Substitutions in a nanobody against a transglycosylase SLT domain protein

The target, a transglycosylase SLT domain-containing protein from Caudoviricetes (possibly a single domain of it): MFRLVFVLMLVFSGVVQGSTCEEWYSLSAEQQYRLEYSYNYGKPDDLGYTLSAIALVESKAGLYKINLQTRDFGIHQINEKTLFATLGVTSYWKKNEIITRVVVDDSLSAYLAMTVLKHFDRVHKGNWKNMVMSYNIGNRKDKKTIKRGKAYYNKVVSAVKMIKLCSGFN

The starting nanobody: QVQLVESGGGLVQVGGSLRLSCVVSGSIFGSYDMGWYRQAPGKRREMVADIASYGYTDYAGSVKGRFTISRDNAKKTSYLQMNNVKPEDTGVYYCRLFYGRNYWGQGTQVTVSS

Computed backbone of the complex, before any changes:
């Protein structure tokens, strides 16, 4: 009786078999919406869960949109060099404008992230792991950078698994 | 409701040109992205060209330099100008609209004949 009630209490407290959905339920409604937004944006390219997972890993689904130390911006943490090169922006004032826009406009963030992912999908001939690593490390091949890229890949894999299990996205 | 109507598909000779149009009907408030995807028989649907709400464009490598995507926001229309078409461009072309979710046209057939 007491042990059965204790087990049922843990189940009712949101502990699910595997315990992977605690993180999902700790996200705000706005964070969950941004993950769904990213999923729907990337879904036509079979990158819905990938783009959603990147938003979660990079910015905690929009909690941390600005990294001035690395110069990465928005929910998908687009590097400013990528931002300026992709959009053809050269003037000082336009650079500030477009940085602000990628921070506040999740559509622009998703567009640029997909541009990066599609580029590395082509470079890596459809190898998903190498595409995901390159989102973080670009084309760099030194031992220290590869180790960082593998750690990043593992975070994205874990995020994909959680989102697939817990979100109900289809 | 939001609906997409493609037009301009058909038969075109190798090296020829064709222009596809996609008109969005319904109420849209705010930013939306448009694009074109294609599907050949027995193949997966693939991206051909995207145009973001602010005019930024991207292309599949296989069409870069030959195809041009554009949009007329006043008419809620995207265009795909297809120049120097090749046999591998044959397929069903789908308009994509992204506006909080995906909307798709019914598709328009493009057939490149030698």
């Amino acid at each position: 009786m007491f042990r059965l009630v204790f087990v049922l209490m843990l189940v009712f407290s949101g502990v699910v078999q595997g315990s992977t959905c605690e993180e999902w339920y700790s996200l705000s409604a706005e964070q969950q919406y941004r993950l769904e937004y990213s999923y729907n944006y990337g879904k036509p390219d079979d990158l819905g869960y990938t783009l959603s997972a990147i938003a979660l890993v990079e910015s905690k689904a929009g909690l941390y949109k600005i990294n001035l130390q690395t110069r990465d911006f928005g929910i998908h943490q687009i590097n400013e060099k990528t931002l300026f090169a992709t959009l053809g922006v050269t003037s000082y004032w336009k650079k500030n404008e477009i940085i602000t826009r990628v921070v506040v406009d999740d559509s622009l963030s998703a567009y640029l992230a997909m541009t990066v992912l599609k580029h590395f999908d082509r470079v890596h001939k459809g190898n998903w792991k190498n595409m995901v690593m390159s989102y973080n490390i670009g084309n760099r091949k030194d031992k220290k950078t590869i180790k960082r890229g593998k750690a990043y890949y593992n975070k994205v894999v874990s995020a994909v698994k959680m989102i697939k299990l817990c979100s109900g996205f289809n | 409701q939001v609906q997409l109507v493609e037009s301009g598909g058909g038969l075109v000779q190798v090296g020829g040109s064709l222009r596809l149009s996609c008109v969005v009907s319904g109420s849209i408030f705010g930013s939306y992205d448009m694009g074109w995807y294609r599907q050949a028989p027995g193949k997966r649907r693939e991206m051909v060209a995207d145009i973001a709400s602010y005019g930024y464009t991207d292309y599949a490598g296989s069409v870069k330099g030959r195809f041009t995507i554009s949009r007329d926001n006043a008419k809620k229309t995207s265009y795909l100008q297809m120049n120097n078409v090749k046999p591998e461009d044959t397929g069903v072309y789908y308009c994509r609209l992204f506006y909080g979710r995906n909307y798709w046209g019914q598709g328009t057939q493009v057939t490149v004949s030698s």

The site comprises target helix residues Y37, N40, Y41, L87, I98, R101, S107, L108, Y111, T115 and K118, and loop residues P44, D45, D46 and D105. The binder's CDR3 lies along target Y37 to P44, CDR1 reaches target Y41 and S107, and CDR2 covers the area around target Y111. Framework residues meet target P44 to D46 and K118.

Each chain is numbered sequentially, without an antibody numbering scheme, and every substitution is in the binder. All structures and outcomes here are computed predictions, untested by experiment. Each candidate is made from the running best, initially the starting nanobody, and compared with it.

1. What does G100->P in CDR3 do? Result: It is predicted to impair binding severely and is dropped. Binder G100 only grazes target Y37 and N40, yet with proline the nanobody cannot be placed reliably. With so little contact to lose, a plausible cause is that proline's ring restricts the backbone and distorts the loop.

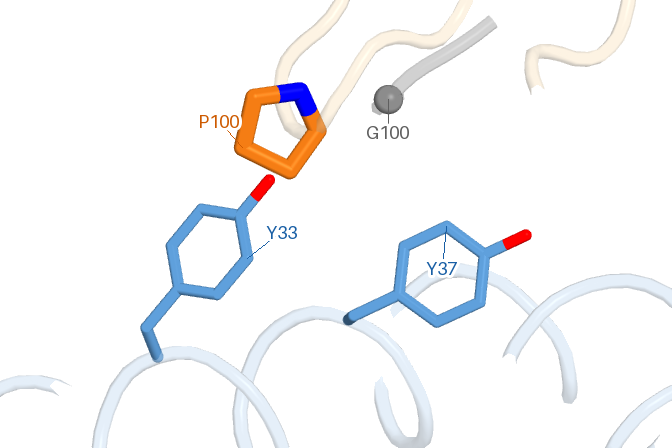
G100->P beside target Y33 and Y37, with the old side chain gray, the new one orange and target residues blue. Only one of the repeated predictions is pictured each time, with dashes for its possible hydrogen bonds; the text goes by what most predictions agree on, which may be fewer bonds.

2. How does A52->L/F98->L, which puts leucine in both CDR2 and CDR3, fare? Result: The calculation strongly disfavors the pair, so the starting design stays. Binder A52 rests against target Y111, and binder F98 against target Y37, N40 and Y41, whereas the candidate has no dependable bound arrangement. Leucine could crowd the first spot or fit the second poorly, and this candidate cannot separate the two.

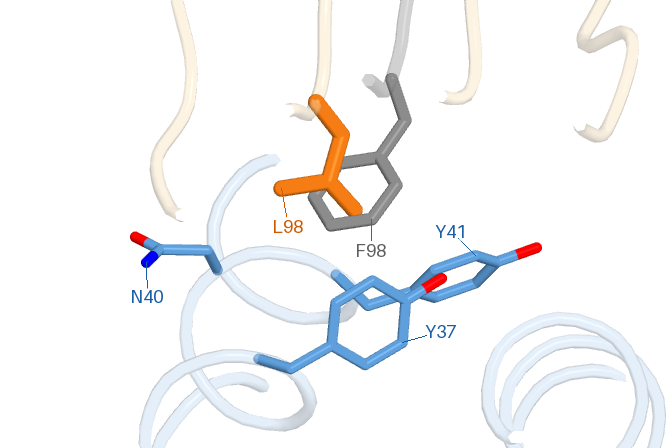
F98->L with target Y37, N40 and Y41.

3. What follows from T57->E/G100->T, in CDR2 and CDR3? Result: Binding is predicted to be greatly impaired, and neither substitution is kept. Binder T57 makes a backbone hydrogen bond to target Y111, and binder G100 lies lightly against target Y37 and N40. The new complex is too uncertain to show what becomes of these contacts. The added charge, the branched side chain in CDR3, or both could be responsible.

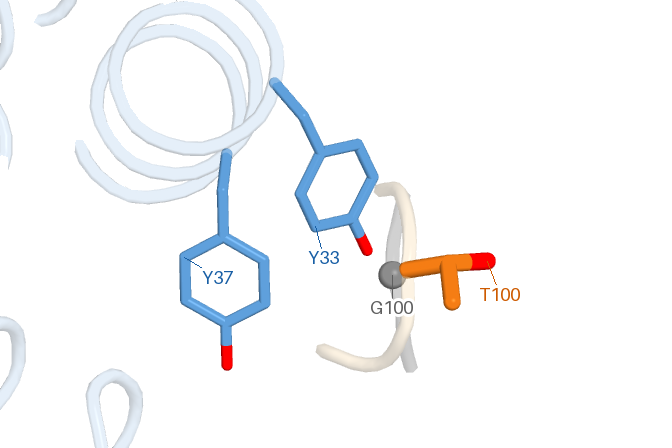
G100->T, laid onto the earlier design's pose, near target Y33 and Y37.

4. Does removing a hydroxyl from CDR2 with Y56->F matter? Result: Predicted binding is essentially unchanged, and tyrosine stays. Binder Y56 lies against target L87, I98, L108 and Y111, while phenylalanine retains only the packing on L87. This suggests that an aromatic ring serves this hydrophobic patch without needing the hydroxyl or the full spread of contacts.

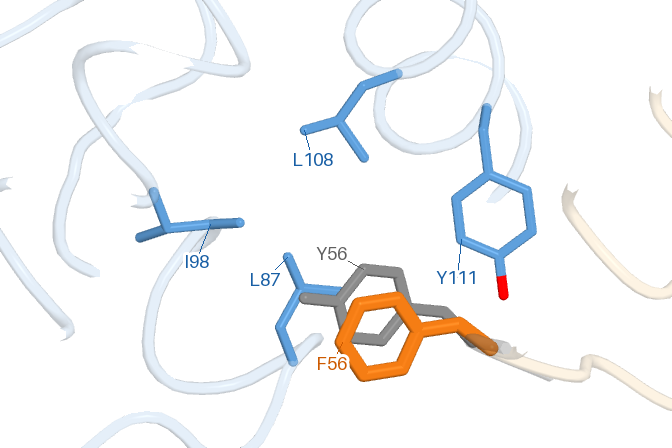
Y56->F among target L87, I98, L108 and Y111.

5. What happens with F98->I alone, in CDR3? Result: This candidate is heavily disfavored by the calculation and is discarded. The ring of binder F98 nestles against target Y37, N40 and Y41, and with isoleucine no convincing complex emerges. Since both side chains are hydrophobic, this tyrosine-lined surface probably calls for a broad, flat ring in particular.

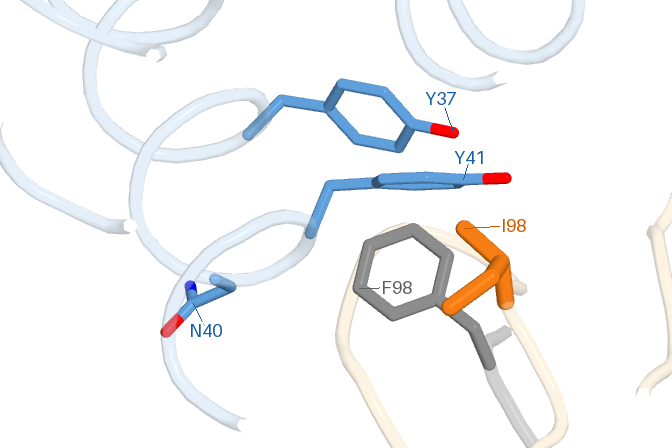
F98->I with target Y37, N40 and Y41.

6. What is the effect of D58->G, which removes a CDR2 side chain? Result: It is predicted to improve binding greatly and gives the new running best. Binder D58 has a backbone hydrogen bond to target Y111, which glycine merely brushes. The hydrogen bond from binder D33 to target S107 and the salt bridge from binder D50 to target K118 also disappear. These losses do not explain the gain. One possibility is that a carboxylate is costly here, being partly shielded from water without a good partner.

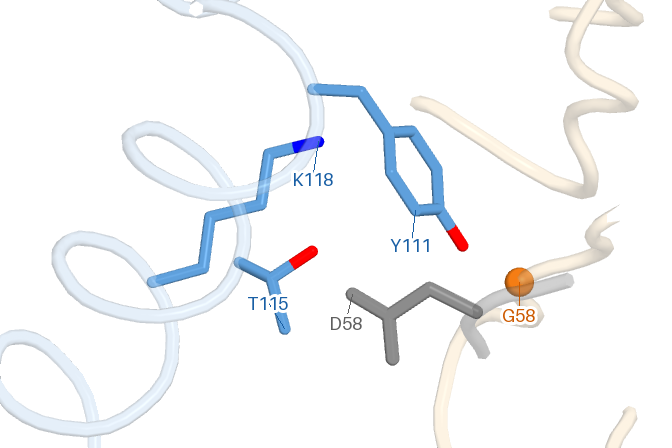
D58->G near target Y111, T115 and K118.

7. How does a polar amide in CDR3, F98->Q, compare? Result: A large impairment of binding is predicted, so phenylalanine remains. Its packing against target Y37, N40 and Y41 gives way to an ill-defined complex. Glutamine can form hydrogen bonds, but these apparently cannot stand in for an aromatic face.

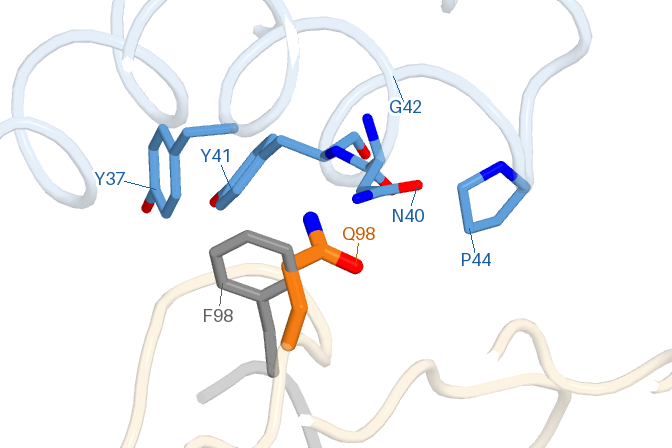
F98->Q with target Y37, N40, Y41, G42 and P44.

8. What comes of R101->N in the binder's CDR3? Result: The calculation favors it, and it joins G58 in the running best. Arginine and asparagine both make only glancing contact with target N40, so the contacts offer no explanation. A shorter, uncharged side chain may simply suit the loop at this edge of the interface.

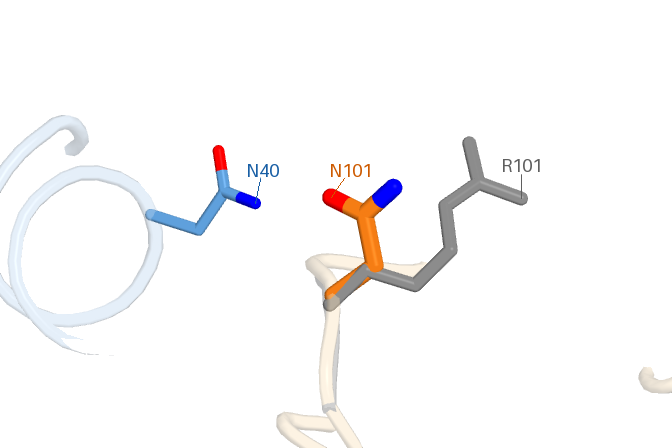
Binder R101->N beside target N40.

9. Where does Y56->L/G58->D, both in CDR2, leave the design? Result: The pair is predicted to impair binding sharply and is rejected. In the running best, binder Y56 sits against target L87 and Y111. Leucine keeps both, adding target T86 and a backbone hydrogen bond to Y111. Aspartate skims target Y111, as glycine does, and also K118. A longer set of contacts is therefore no guarantee of a better design. The loss is consistent with undoing candidate 6, although removing the aromatic ring may contribute.

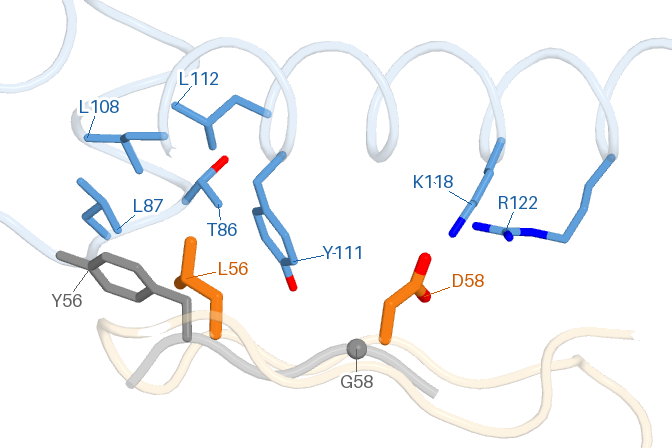
Y56->L/G58->D amid target residues including T86, L87, Y111 and K118.

10. What does F98->I do now that the binder carries G58 and N101? Result: It is again strongly disfavored by the calculation and is left out. With no ring to set against target Y37, N40 and Y41, the nanobody has no well-defined position. The gains elsewhere do not appear to relax the need for phenylalanine.

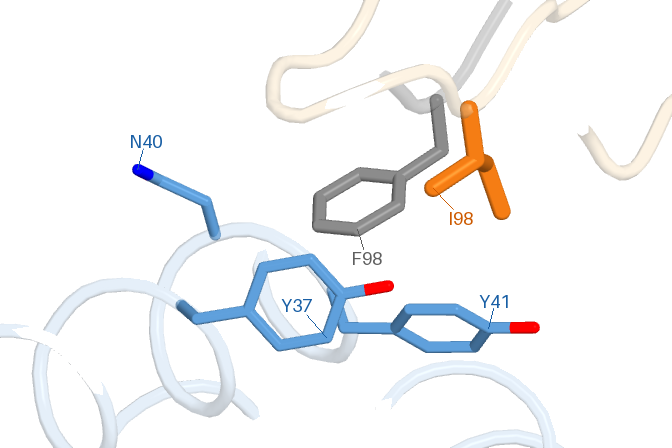
F98->I beside target Y37, N40 and Y41.

11. How does CDR3 respond to R96->I/N101->G? Result: Predicted binding is badly impaired, and the running best stands. Binder R96 hydrogen-bonds to the backbone of target Y41 and leans on target P44, while binder N101 hardly meets target N40. The candidate yields no trustworthy complex. Arginine's fuller contacts make its loss the likelier cause, but the pair does not isolate it.

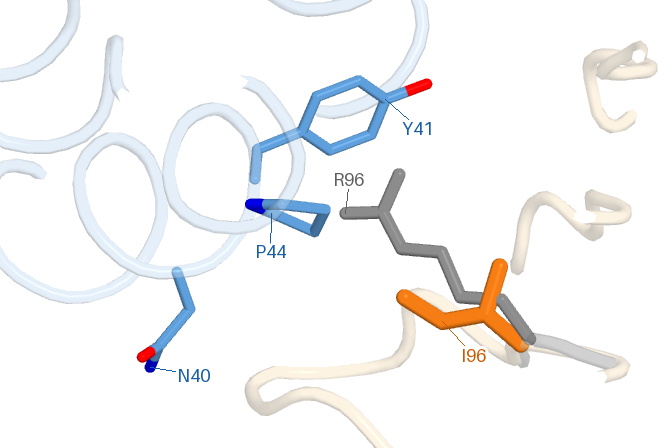
R96->I with target N40, Y41 and P44.

12. What does a larger ring in CDR2, Y54->W, bring? Result: It is predicted to impair binding, so tyrosine is retained. Binder Y54 lies against target R101, D105 and L108 and hydrogen-bonds to D105. Tryptophan keeps target R101 and L108 but loses D105. Binder D33 also loses its hydrogen bond to target Y41, and binder A52 its packing against target Y111. The tyrosine hydroxyl seems well placed for the target's carboxylate, and the bulkier indole may nudge neighboring residues out of position.

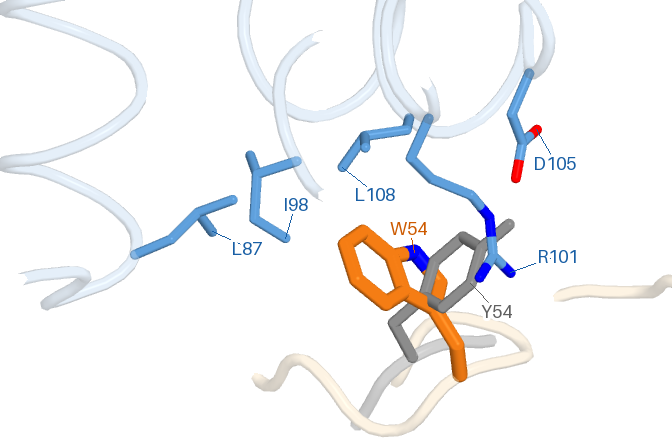
Y54->W among target L87, I98, R101, D105 and L108.

13. How does A52->N in CDR2 fare? Result: This substitution is favored by the calculation and is carried forward. Alanine packs against target Y111, whereas asparagine only brushes target L108 and Y111. The contacts do not account for the improvement, though they suggest that close packing at this position is dispensable.

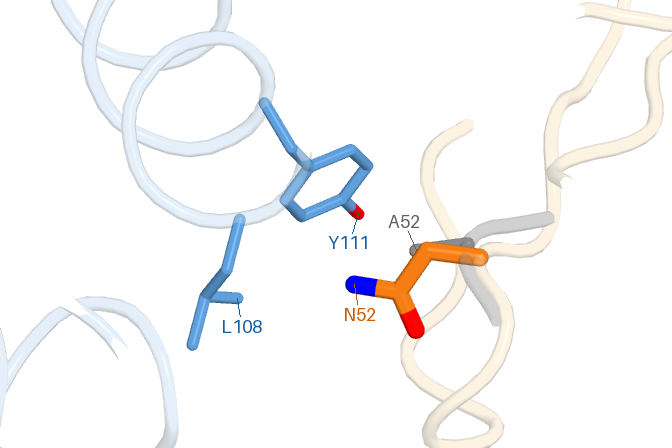
A52->N near target L108 and Y111.

14. What changes with D33->H in CDR1? Result: The calculation has no clear preference, and aspartate stays. In the current running best, binder D33 hydrogen-bonds to target Y41 and, once again, S107. Histidine keeps the bond to S107 and packs against both residues, so added packing may offset the lost hydrogen bond.

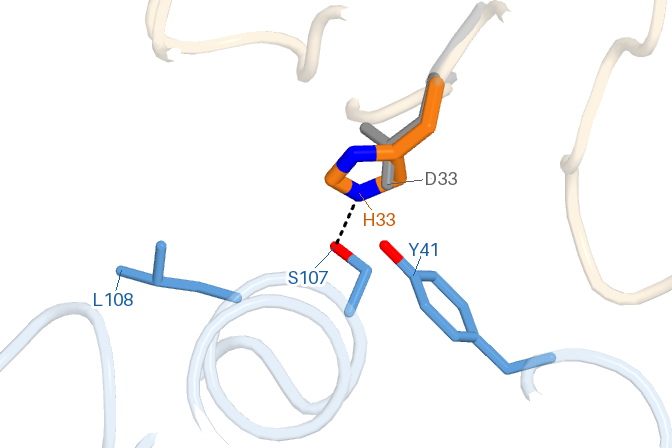
D33->H with target Y41, S107 and L108.

15. What is the effect of F29->S/G58->N, in CDR1 and CDR2? Result: Together they are predicted to improve binding, and both enter the running best. Binder position 29 has no lasting contact with the target before or after. At binder position 58, glycine's faint contact with target Y111 becomes packing on that residue, with hydrogen bonds to target Y111 and T115. A neutral amide plausibly suits these hydroxyl-bearing residues without the charge of aspartate. An indirect contribution from S29 remains possible, so the gain belongs to the pair.

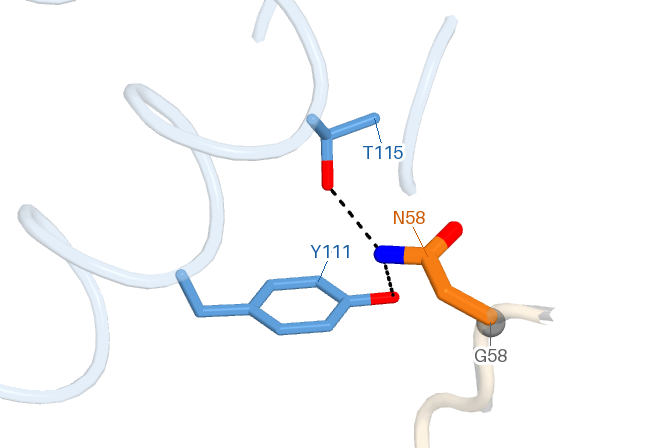
G58->N beside target Y111 and T115.

16. What does R96->I in CDR3 do by itself? Result: It is predicted to impair binding drastically and is not adopted. Arginine hydrogen-bonds to the target Y41 backbone and rests on target P44, and without it the nanobody cannot be positioned with confidence. This substitution is thus damaging even without N101->G. Isoleucine's side chain is shorter and cannot donate a hydrogen bond, which probably accounts for the loss.

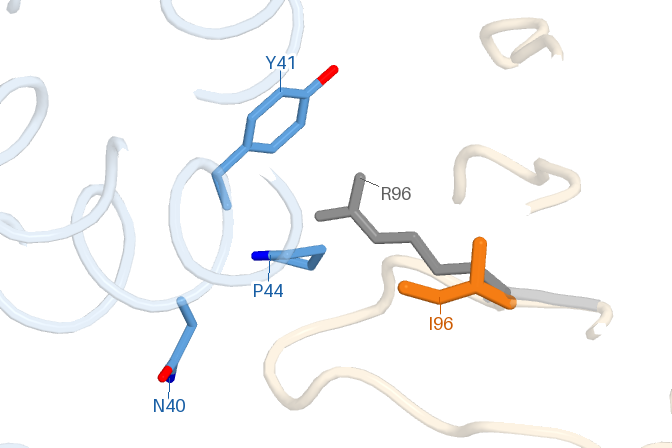
R96->I, laid onto the earlier design's pose, with target N40, Y41 and P44.

17. How does G100->R in CDR3 compare? Result: Predicted binding stays about level, and glycine is kept. Arginine grazes target Y33 as well as the Y37 and N40 that glycine already skims. The position evidently has room for a long side chain, which supports reading candidate 1 as a problem of backbone shape more than size.

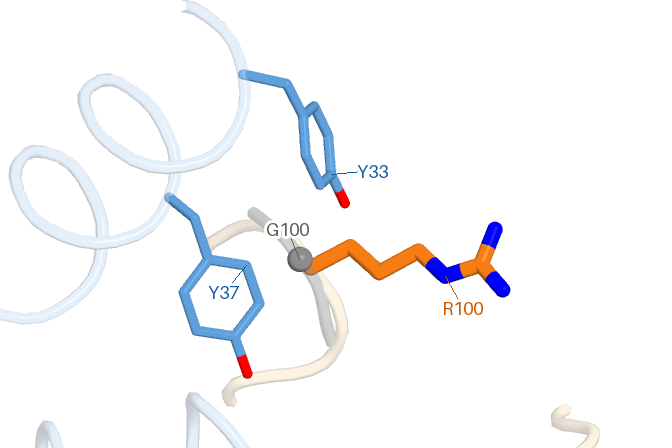
G100->R near target Y33 and Y37.

18. What follows from D33->S in CDR1? Result: It is neither favored nor disfavored by the calculation, leaving the running best as it is. The hydrogen bond from binder D33 to target Y41 fades to a light touch, and binder N58 loses its hydrogen bond to target Y111. Neither bond appears decisive.

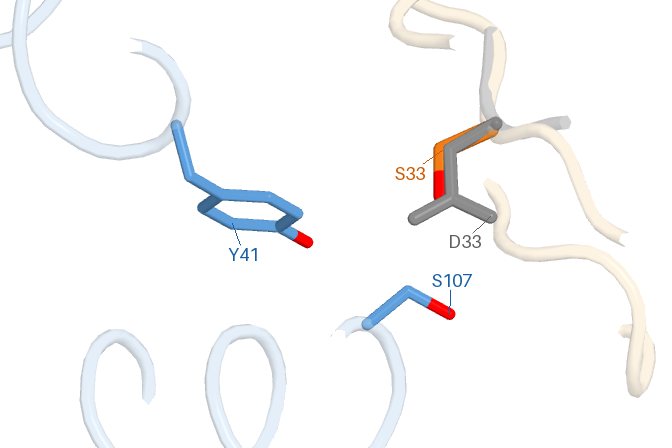
D33->S with target Y41 and S107.

The best design overall is candidate 15, which differs from the start by F29->S/A52->N/D58->N/R101->N. It is predicted to bind far better than the starting nanobody, and its interface is modelled with confidence.

Its sequence: QVQLVESGGGLVQVGGSLRLSCVVSGSISGSYDMGWYRQAPGKRREMVADINSYGYTNYAGSVKGRFTISRDNAKKTSYLQMNNVKPEDTGVYYCRLFYGNNYWGQGTQVTVSS

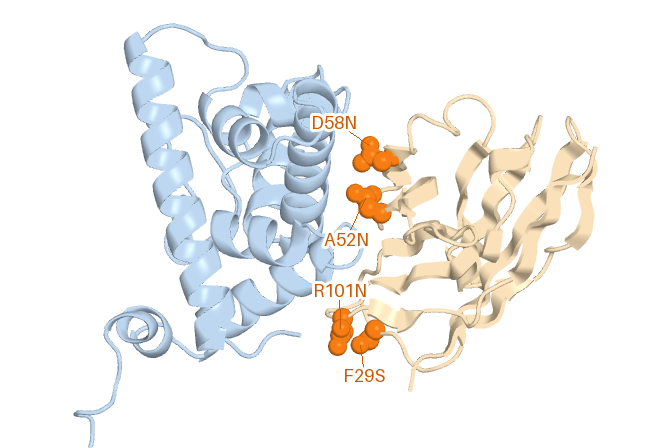
The whole final complex, with the target pale blue, the binder pale orange and the side chains that differ from the start as orange spheres.

Against this target, the predictions favor a CDR3 that sets the aromatic ring of F98 against target Y37, N40 and Y41, with the long hydrogen-bond donor R96 reaching the target Y41 backbone and P44. In CDR2 they favor tyrosine at 54, bonded to target D105, and accept tyrosine or phenylalanine at 56, against target L87. Binder position 58, facing target Y111 and T115, does best uncharged, as glycine or as asparagine (tried only alongside S29). Asparagine is also preferred at binder positions 52 and 101, for reasons the contacts leave open, while 33 tolerates histidine or serine and 100 tolerates arginine.

Other modelled contacts are present at both start and finish but are never tested singly. Binder Y37, N102 and W104 surround target P44, with binder Y37 hydrogen-bonding to target D45 and binder N102 to the target N40 backbone. Binder R44 forms a salt bridge with target D46, binder M47 rests on target K118, and binder T57 makes a backbone hydrogen bond to target Y111.

The predictions argue against isoleucine or glutamine at binder position 98, isoleucine at 96, proline at 100, aspartate at 58 and, less strongly, tryptophan at 54.